# Nanobody recognition of a bacterial ferric uptake regulation protein

A surface that mixes charged and greasy side chains makes conflicting demands on a binder. Hydrophobic groups gain from being covered, whereas carboxylates and amides give up their water only at a cost, which new polar partners must repay. The bacterial ferric uptake regulation protein presents such a site, spread over helices and adjoining loops. Here a nanobody meets it with three binding loops, CDR1 to CDR3, and part of its framework.

Target sequence: MRTDRWFSDVEEYVKNAGHFRIHDILLLMNQGGLSISRASVYRAIDKLLKSGKIVQVSNGKERYFEYVQEKIHYHFRCKKCGKLLEFFFENIEKAIKESSRKLKIILTDQKLVLEGYCSRCSRVRK

Starting nanobody: QVQLVESGGGLVQAGGSLRLSCAASGFTFSTALMHWYRQAPGKEREWVAAIFIGISRTHYADSVKGRFTISRDNAKNTVYLQMNSLKPEDTAVYYCNVLVLSGGRPPSNYWGQGTQVTVSS

A model of the two together, with the target as the first chain:
Amino acid sequence: MRTDRWFSDVEEYVKNAGHFRIHDILLLMNQGGLSISRASVYRAIDKLLKSGKIVQVSNGKERYFEYVQEKIHYHFRCKKCGKLLEFFFENIEKAIKESSRKLKIILTDQKLVLEGYCSRCSRVRK
Amino acid sequence: QVQLVESGGGLVQAGGSLRLSCAASGFTFSTALMHWYRQAPGKEREWVAAIFIGISRTHYADSVKGRFTISRDNAKNTVYLQMNSLKPEDTAVYYCNVLVLSGGRPPSNYWGQGTQVTVSS
């Protein structure tokens, strides 16, 4: 359908976007002579949400989304440059499982963000 | 580190052809949205063409439609601009461009250094 012609373009673009906001997609899809309507972008995003291919990941007032990916559970964010690293440590996973068992809770999702300074930014002091 | 390197520019007679290349690295090429722009002396940068790499969907400015073809080679991480039926008005520095979405950051535009195309009458 003509109203769905941009769905594949939007999906392909967001697969590698990491965390994204809808307004960022609107800006990107209208760069240059591209003229992808706001309605088409919102319809594509809604379709991806309803099919479970993207999820909302915001914990605050900012709404952002990510394409559903495999087991990348943990993030590090550099407070200076904003560099985002993805990592997994078996010992952290074990501690979380043990704690959930002791607390008698069931974890259905695990989001852990660590903040600090990356190797480059830790060498630069004020 | 994102790098875009254009090549293939040169001097050509009106009616001739050139093929520009943009070798890309430092980002996921297979799902990128990549563009060609051009800038003639004393004028603003003008959009020429775009390609959604993953599905090979192409778009063109009206001024080049039918004469220029944007394409890609996934094995070489390279975007091409085949320019046919060249006119003096096509004289410009041609730039390759990509928008990269990085998780947790605003999208960033990256530009190559440009390659000169000169079309003589």
């Amino acid at each position: 359908m003509r109203t769905d012609r941009w769905f594949s373009d939007v999906e392909e673009y967001v697969k590698n976007a990491g965390h994204f906001r809808i307004h960022d997609i609107l800006l990107l899809m209208n760069q240059g002579g591209l003229s992808i309507s706001r309605a088409s972008v919102y319809r594509a995003i809604d379709k991806l949400l309803k099919s479970g291919k993207i999820v909302q990941v915001s914990n605050g007032k900012e709404r952002y989304f990510e394409y559903v990916q495999e087991k990348i559970h943990y993030h590090f964010r550099c407070k200076k440059c904003g560099k985002l690293l993805e990592f997994f440590f078996e010992n952290i996973e074990k501690a979380i499982k043990e704690s959930s068992r002791k607390l008698k809770i069931i974890l259905t999702d695990q989001k852990l963000v660590l903040e600090g300074y990356c190797s480059r930014c830790s060498r630069v002091r004020k | 580190q994102v790098q875009l390197v254009e090549s293939g520019g040169g001097l050509v007679q009106a009616g001739g052809s050139l093929r520009l290349s943009c070798a890309a690295s430092g980002f996921t090429f297979s799902t990128a949205l990549m563009h060609w722009y051009r800038q003639a002396p004393g004028k603003e940068r003008e959009w020429v063409a775009a390609i959604f790499i993953g599905i090979s969907r192409t778009h063109y400015a009206d001024s080049v439609k039918g004469r220029f073809t944007i394409s890609r080679d996934n094995a070489k991480n390279t975007v091409y601009l085949q320019m046919n039926s060249l006119k003096p008005e096509d004289t410009a520095v041609y730039y390759c461009n990509v928008l990269v979405l990085s998780g947790g950051r605003p999208p960033s535009n990256y530009w190559g250094q440009g390659t000169q195309v000169t079309v003589s009458s």

Residues are numbered sequentially along each chain, not by an antibody convention. Each trial makes one mutation in the incumbent, the best design so far. All structures and binding outcomes are computed, and none has been tested by experiment.

## 1. Phe52Tyr

With Phe52Tyr, the predicted association with the target deteriorates. In the starting nanobody, this CDR2 phenylalanine lies against target Trp6, Asp9, Met29 and Leu34. The tyrosine variant cannot be placed reliably, so its contacts are unknown. An added hydroxyl may be hard to accommodate among these largely nonpolar neighbours. The starting design remains the incumbent.

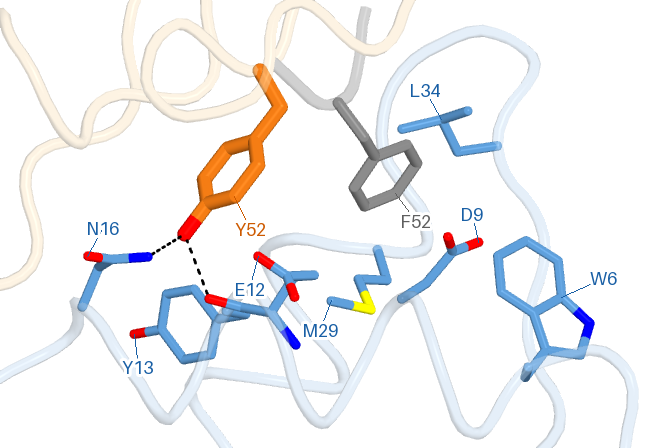
Phe52Tyr, with the old side chain in gray, the new one in orange and target residues, including Trp6, Asp9, Met29 and Leu34, in blue. The close-ups each come from a single predicted structure, whose polar contacts are dashed; the text follows the consensus of the predictions, so the two can differ.

## 2. Leu99Arg

Leu99Arg leaves the modelled hold on the target about as it was. In CDR3, both residues touch target Leu28 and make a backbone hydrogen bond to target Tyr13. Arginine also rests against target Gln31 and hydrogen-bonds to it, a gain perhaps offset by the cost of partly dehydrating its charge. Leucine stays.

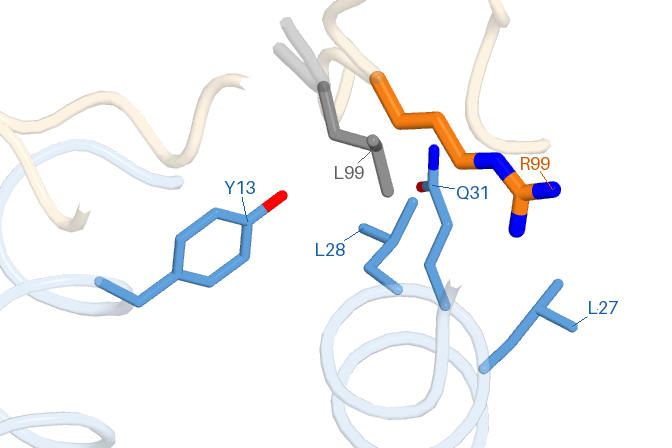
Leu99Arg beside target Tyr13, Leu27, Leu28 and Gln31.

## 3. Ile53Pro

The Ile53Pro variant is predicted to bind more tightly than the incumbent. Isoleucine at this CDR2 position has no lasting contact with the target, whereas proline lies against target Tyr13. Binder Thr31 takes over from Thr28 in packing against target Asn16. Meanwhile, binder Ile55 loses its packing against target Asp9, and binder Leu99 its backbone bond to target Tyr13.

Proline rings pair well with aromatic faces and also restrict the backbone, and either property could account for the gain. The mutation is carried forward.

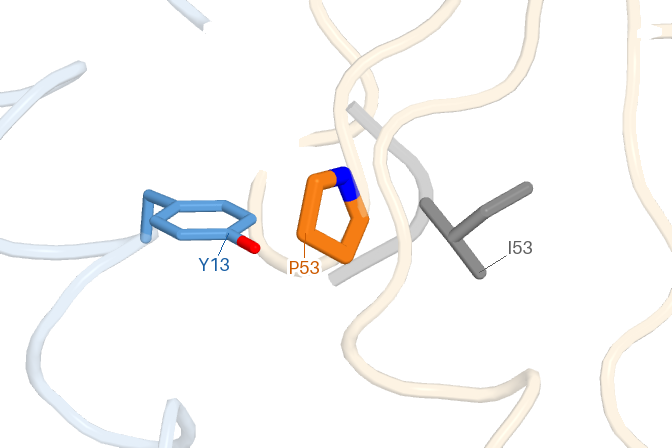
Ile53Pro and target Tyr13, with the old binder laid onto the new pose.

## 4. Phe52Ser

Introduced into the incumbent, Phe52Ser produces no net change in computed binding. The binder gives up the ring's contacts with target Asp9, Met29, Leu34 and Ile36, and serine instead hydrogen-bonds to that aspartate. A small polar residue apparently can compensate for considerable packing here, but it offers no advantage and phenylalanine stays.

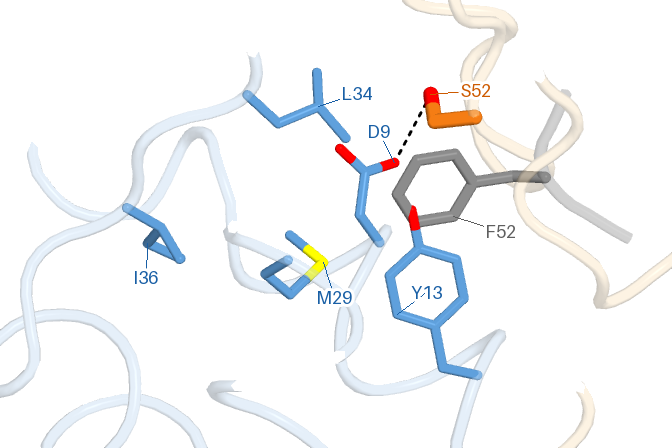
Phe52Ser among target Asp9, Tyr13, Met29, Leu34 and Ile36.

## 5. Leu101His

Following Leu101His, the nanobody is expected to bind about as tightly as the incumbent. The CDR3 leucine touches target Tyr13, Asp24 and Leu28. Histidine keeps the tyrosine and aspartate contacts, adds a hydrogen bond to the tyrosine and lets go of the target leucine. The exchange seems even and is not adopted.

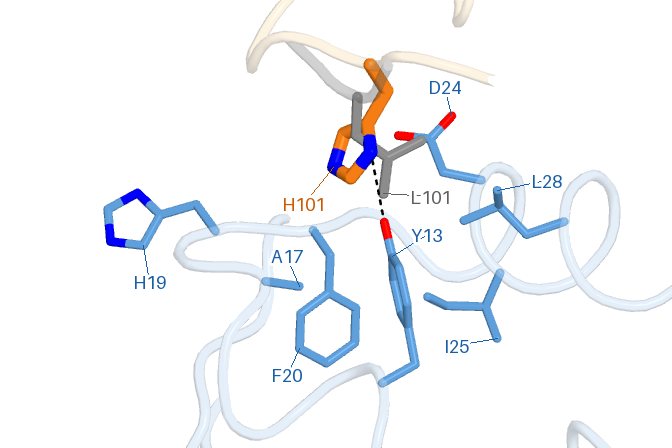
Leu101His with nearby target residues, including Tyr13, Asp24 and Leu28.

## 6. Leu99Asn

With Leu99Asn, the modelled association seems to hold. Asparagine preserves the contact with target Leu28 and hydrogen-bonds to target Gln31, as binder Tyr37 now does too. Binder Leu33 and Trp47 gain contacts with target Tyr13 and Leu34, respectively. As with arginine at this position, extra contacts bring no evident benefit, possibly because the new hydrogen bonds merely replace bonds to water. Leucine is retained.

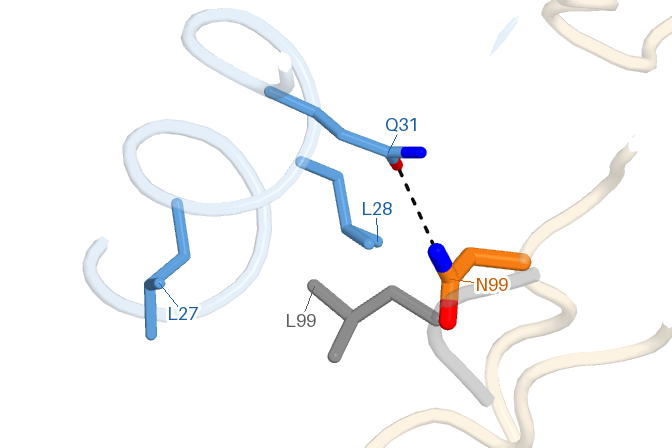
Leu99Asn beside target Leu27, Leu28 and Gln31.

## 7. Ser102Pro

Ser102Pro leaves the predicted grip on the target essentially unchanged. Neither residue at this CDR3 position makes a persistent contact with the target. Any stiffening of the loop appears to bring no benefit, and serine stays.

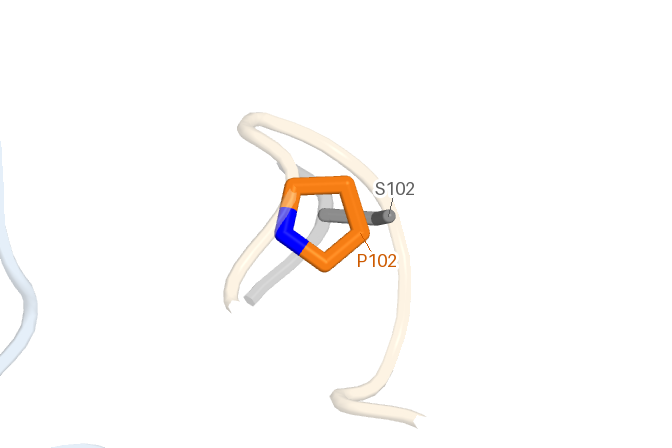
Ser102Pro, with the old binder laid onto the new pose and no target residue near enough to be drawn.

## 8. Gly54Glu

The Gly54Glu variant is predicted to bind more loosely than the incumbent. The CDR2 glycine only grazes target Glu12, and its replacement brings another carboxylate close to that residue. Repulsion plausibly contributes, although losing glycine's compactness and backbone freedom may matter as well. A hydrogen bond gained between binder Tyr37 and target Gln31 does not compensate, and the mutation is dropped.

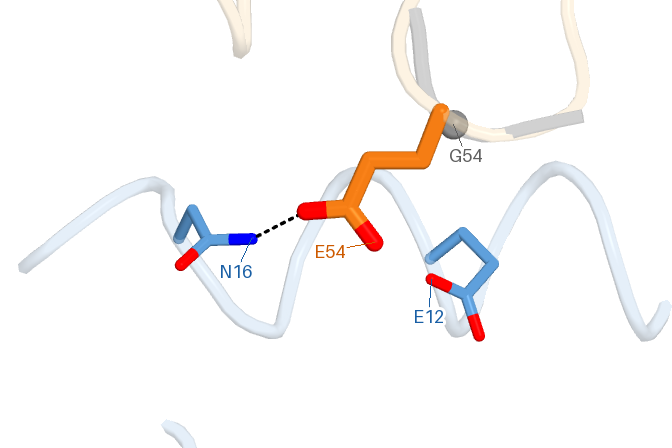
Gly54Glu near target Glu12 and Asn16, with the old binder laid onto the new pose.

## 9. Arg57Ser

Placed in the incumbent, Arg57Ser yields neither gain nor loss in modelled binding. The CDR2 arginine lies against target Asp9 and forms a salt bridge with it, while serine offers the same carboxylate a hydrogen bond. This suggests that a neutral donor can serve the aspartate about as well as a positive charge. Arginine remains.

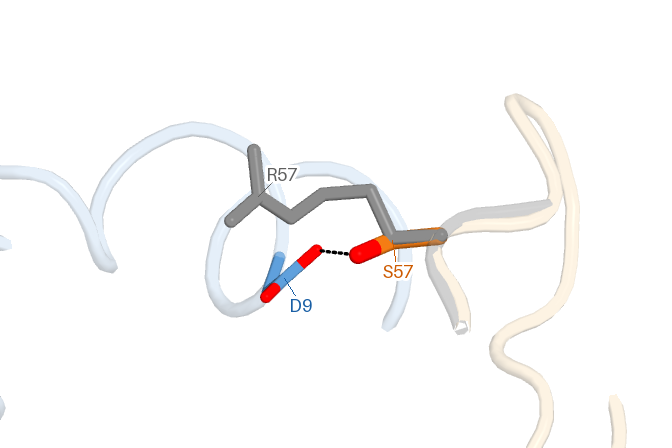
Arg57Ser and target Asp9, with the old binder laid onto the new pose.

## 10. Ile55Gly

Following Ile55Gly, the nanobody is expected to bind far more tightly. The CDR2 isoleucine merely brushes target Asp9 and Glu12, acidic residues to which a hydrocarbon offers little. Glycine hydrogen-bonds to that glutamate through its backbone. Removing the branched side chain probably lets the loop approach or turn so that its main chain meets the carboxylate. The mutation joins Ile53Pro in the incumbent.

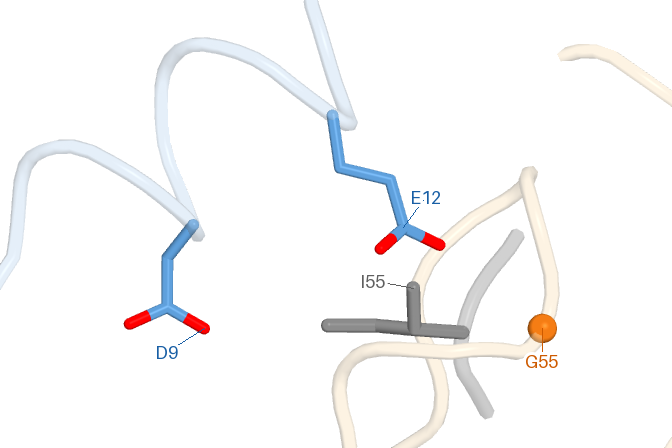
Ile55Gly beside target Asp9 and Glu12.

## 11. Leu101Arg

With Leu101Arg, the computed association appears to stay level. Leucine touches target Asp24 and Leu28, whereas arginine forms a salt bridge with the aspartate and lies against target Arg21, a like charge. Binder Tyr37 also loses its hydrogen bond to the backbone of target Gly32. The gains and penalties may cancel, and leucine is kept.

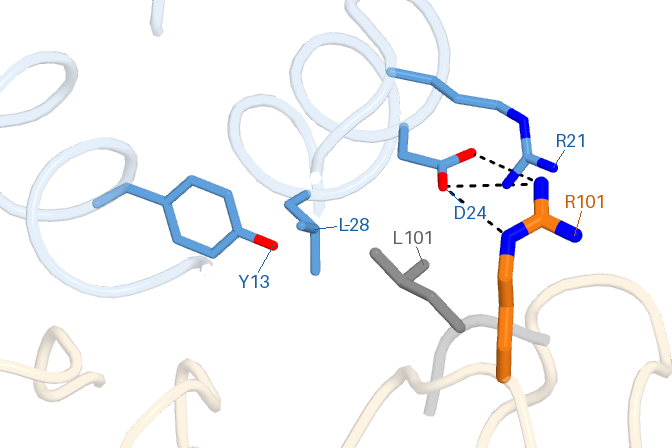
Leu101Arg among target Tyr13, Arg21, Asp24 and Leu28.

## 12. Pro107Ile

Pro107Ile leaves the predicted hold on the target much as before. Both residues at this CDR3 position rest against target Leu27, so one aliphatic contact seems simply to substitute for another. Proline stays.

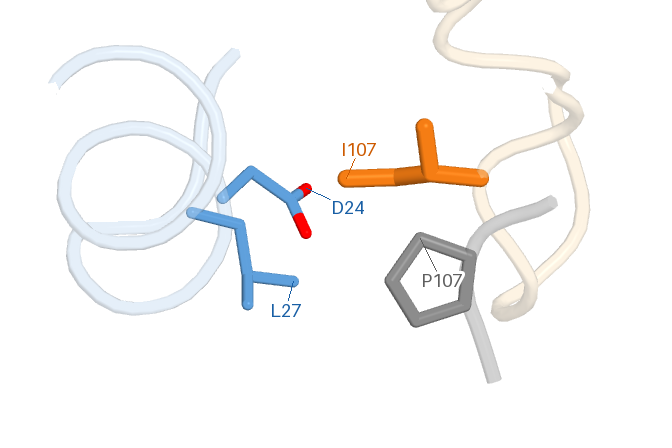
Pro107Ile beside target Asp24 and Leu27.

## 13. Leu101Gly

The Leu101Gly variant is predicted to bind on a par with the incumbent. Leucine's contacts with target Asp24 and Leu28 disappear, and glycine establishes no stable replacement. Those contacts evidently contribute little net binding in this modelled complex. The incumbent is unchanged.

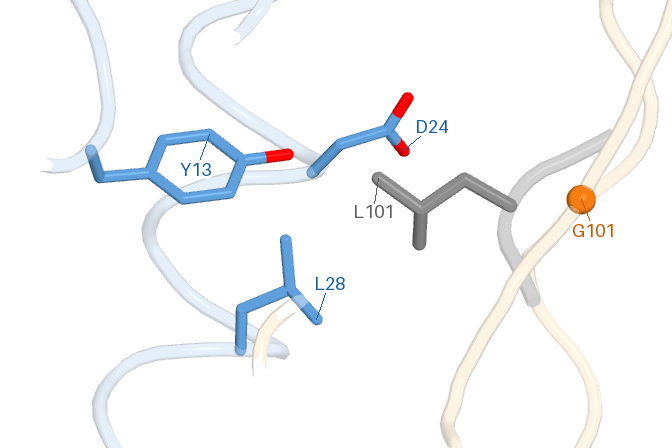
Leu101Gly near target Tyr13, Asp24 and Leu28.

## 14. Thr31Arg

Introduced into the incumbent, Thr31Arg produces a gain in predicted binding. The CDR1 threonine touches target Asn16 and Ala17, but arginine retains only the alanine contact, and binder Asn97 loses its hydrogen bond to target Gln31. These contacts do not explain the improvement. Longer-range attraction to the site's acidic residues is conceivable, though no salt bridge appears. The mutation is carried forward.

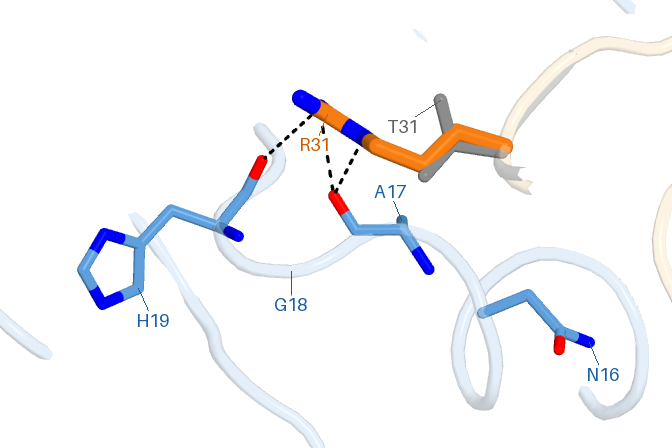
Thr31Arg beside target Asn16, Ala17, Gly18 and His19.

## 15. Gly54Lys

Following Gly54Lys, the nanobody is expected to bind less tightly. Glycine by now makes a backbone hydrogen bond to target Glu12, which lysine preserves while also touching target Asn16. However, binder Gly55 and Ser56 lose their own backbone bonds to the glutamate. Elsewhere, binder Leu33 shifts from target Leu28 to Tyr13, binder Arg31 reaches target Asn16, and binder His35 hydrogen-bonds to target Gln31.

Since side chains of either charge fare worse here, the likely requirement is a loop shape that glycine permits. Glycine stays.

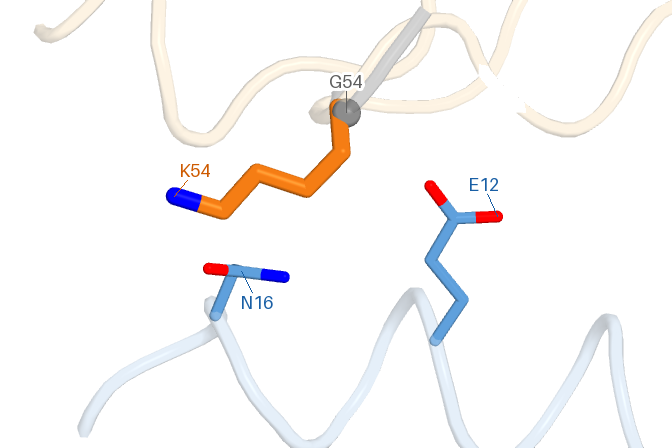
Gly54Lys near target Glu12 and Asn16, with the old binder laid onto the new pose.

## 16. Pro107Trp

With Pro107Trp, the predicted association holds steady. Tryptophan keeps proline's contact with target Leu27, extends over target Asp24 and Leu28, and hydrogen-bonds to the aspartate. Binder Leu101 loses its contacts with those same newly covered residues, so the indole seems largely to take over a neighbour's surface. Proline is retained.

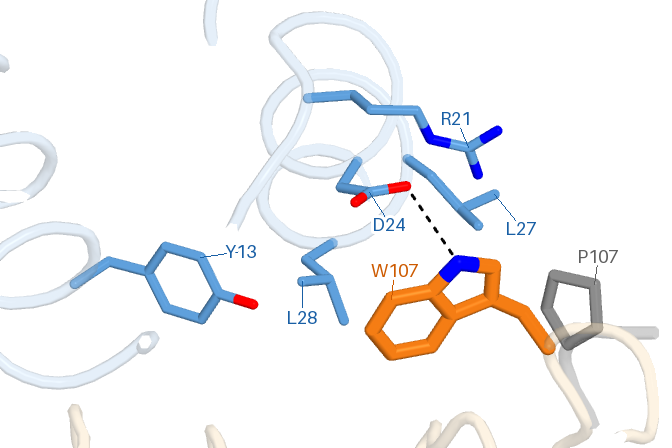
Pro107Trp with nearby target residues, including Asp24, Leu27 and Leu28.

## 17. Leu101His

Leu101His, now in an incumbent that also carries Ile55Gly and Thr31Arg, leaves the modelled hold on the target looser. Histidine keeps leucine's contact with target Asp24 but not with Leu28, and lacks the hydrogen bond to target Tyr13 seen in trial 5. Binder Leu99 also parts from target Leu27, while binder Asn97 regains its bond to target Gln31.

Because glycine is tolerated in trial 13, lost packing alone is an unlikely cause. A partly buried imidazole without a hydrogen-bond partner on the target may cost more than an empty space. The mutation is not kept.

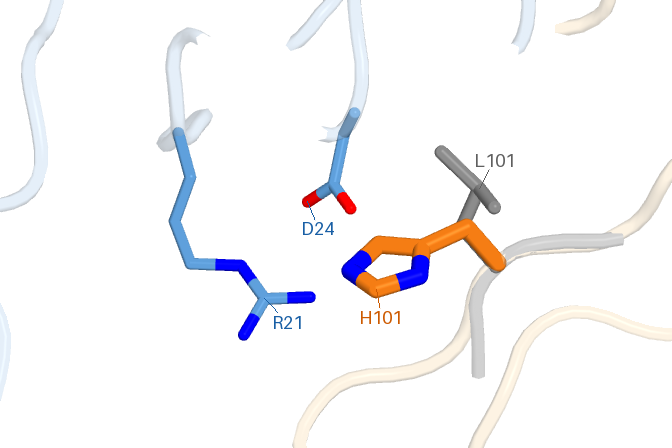
Leu101His near target Arg21 and Asp24, with the old binder laid onto the new pose.

## What the target asks of a binder

The best design is the incumbent from trial 14. It combines Thr31Arg, Ile53Pro and Ile55Gly, and is predicted to bind far more tightly than the starting nanobody, with a confidently modelled interface.

Final nanobody: QVQLVESGGGLVQAGGSLRLSCAASGFTFSRALMHWYRQAPGKEREWVAAIFPGGSRTHYADSVKGRFTISRDNAKNTVYLQMNSLKPEDTAVYYCNVLVLSGGRPPSNYWGQGTQVTVSS

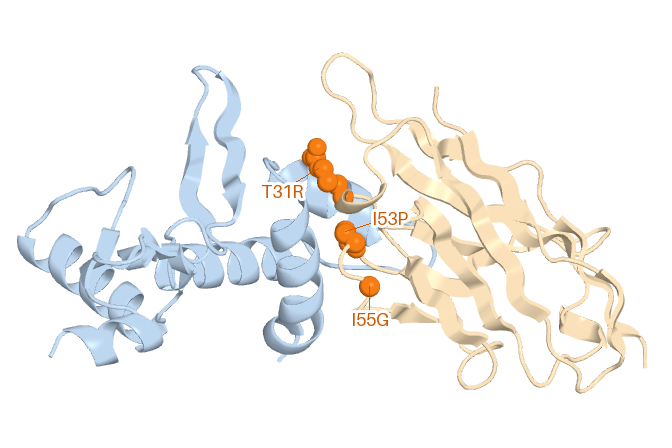
The whole final complex, with the target in pale blue, the binder in pale orange and the side chains that differ from the start as orange spheres.

The predictions favor, above all, a CDR2 that presents its backbone to target Glu12. Binder Gly54, Gly55, Ser56 and Arg57 all hydrogen-bond to it through their main chain, while binder Pro53 rests against target Tyr13 and Asn16. Target Asp9 accepts either arginine or serine at binder position 57. In CDR1, arginine is preferred to threonine at position 31, for reasons that remain unclear.

Binder Leu33, His35, Ala50, Phe52 and His59 cover target Leu34, and framework Tyr37 and Trp47 meet the target loop at Gly32. Of these binder positions only 52 is tested, and it tolerates serine. In CDR3, Leu99, Leu101 and Pro107 supply nonpolar cover around target Leu27 and Leu28, and none of the replacements tried improves on them.

The modelled results argue against tyrosine at binder position 52, a charged side chain at 54, isoleucine at 55 and, in the final setting, histidine at 101. They favor proline at 53 followed by glycines at 54 and 55, leaving the backbone free to meet the target's carboxylate.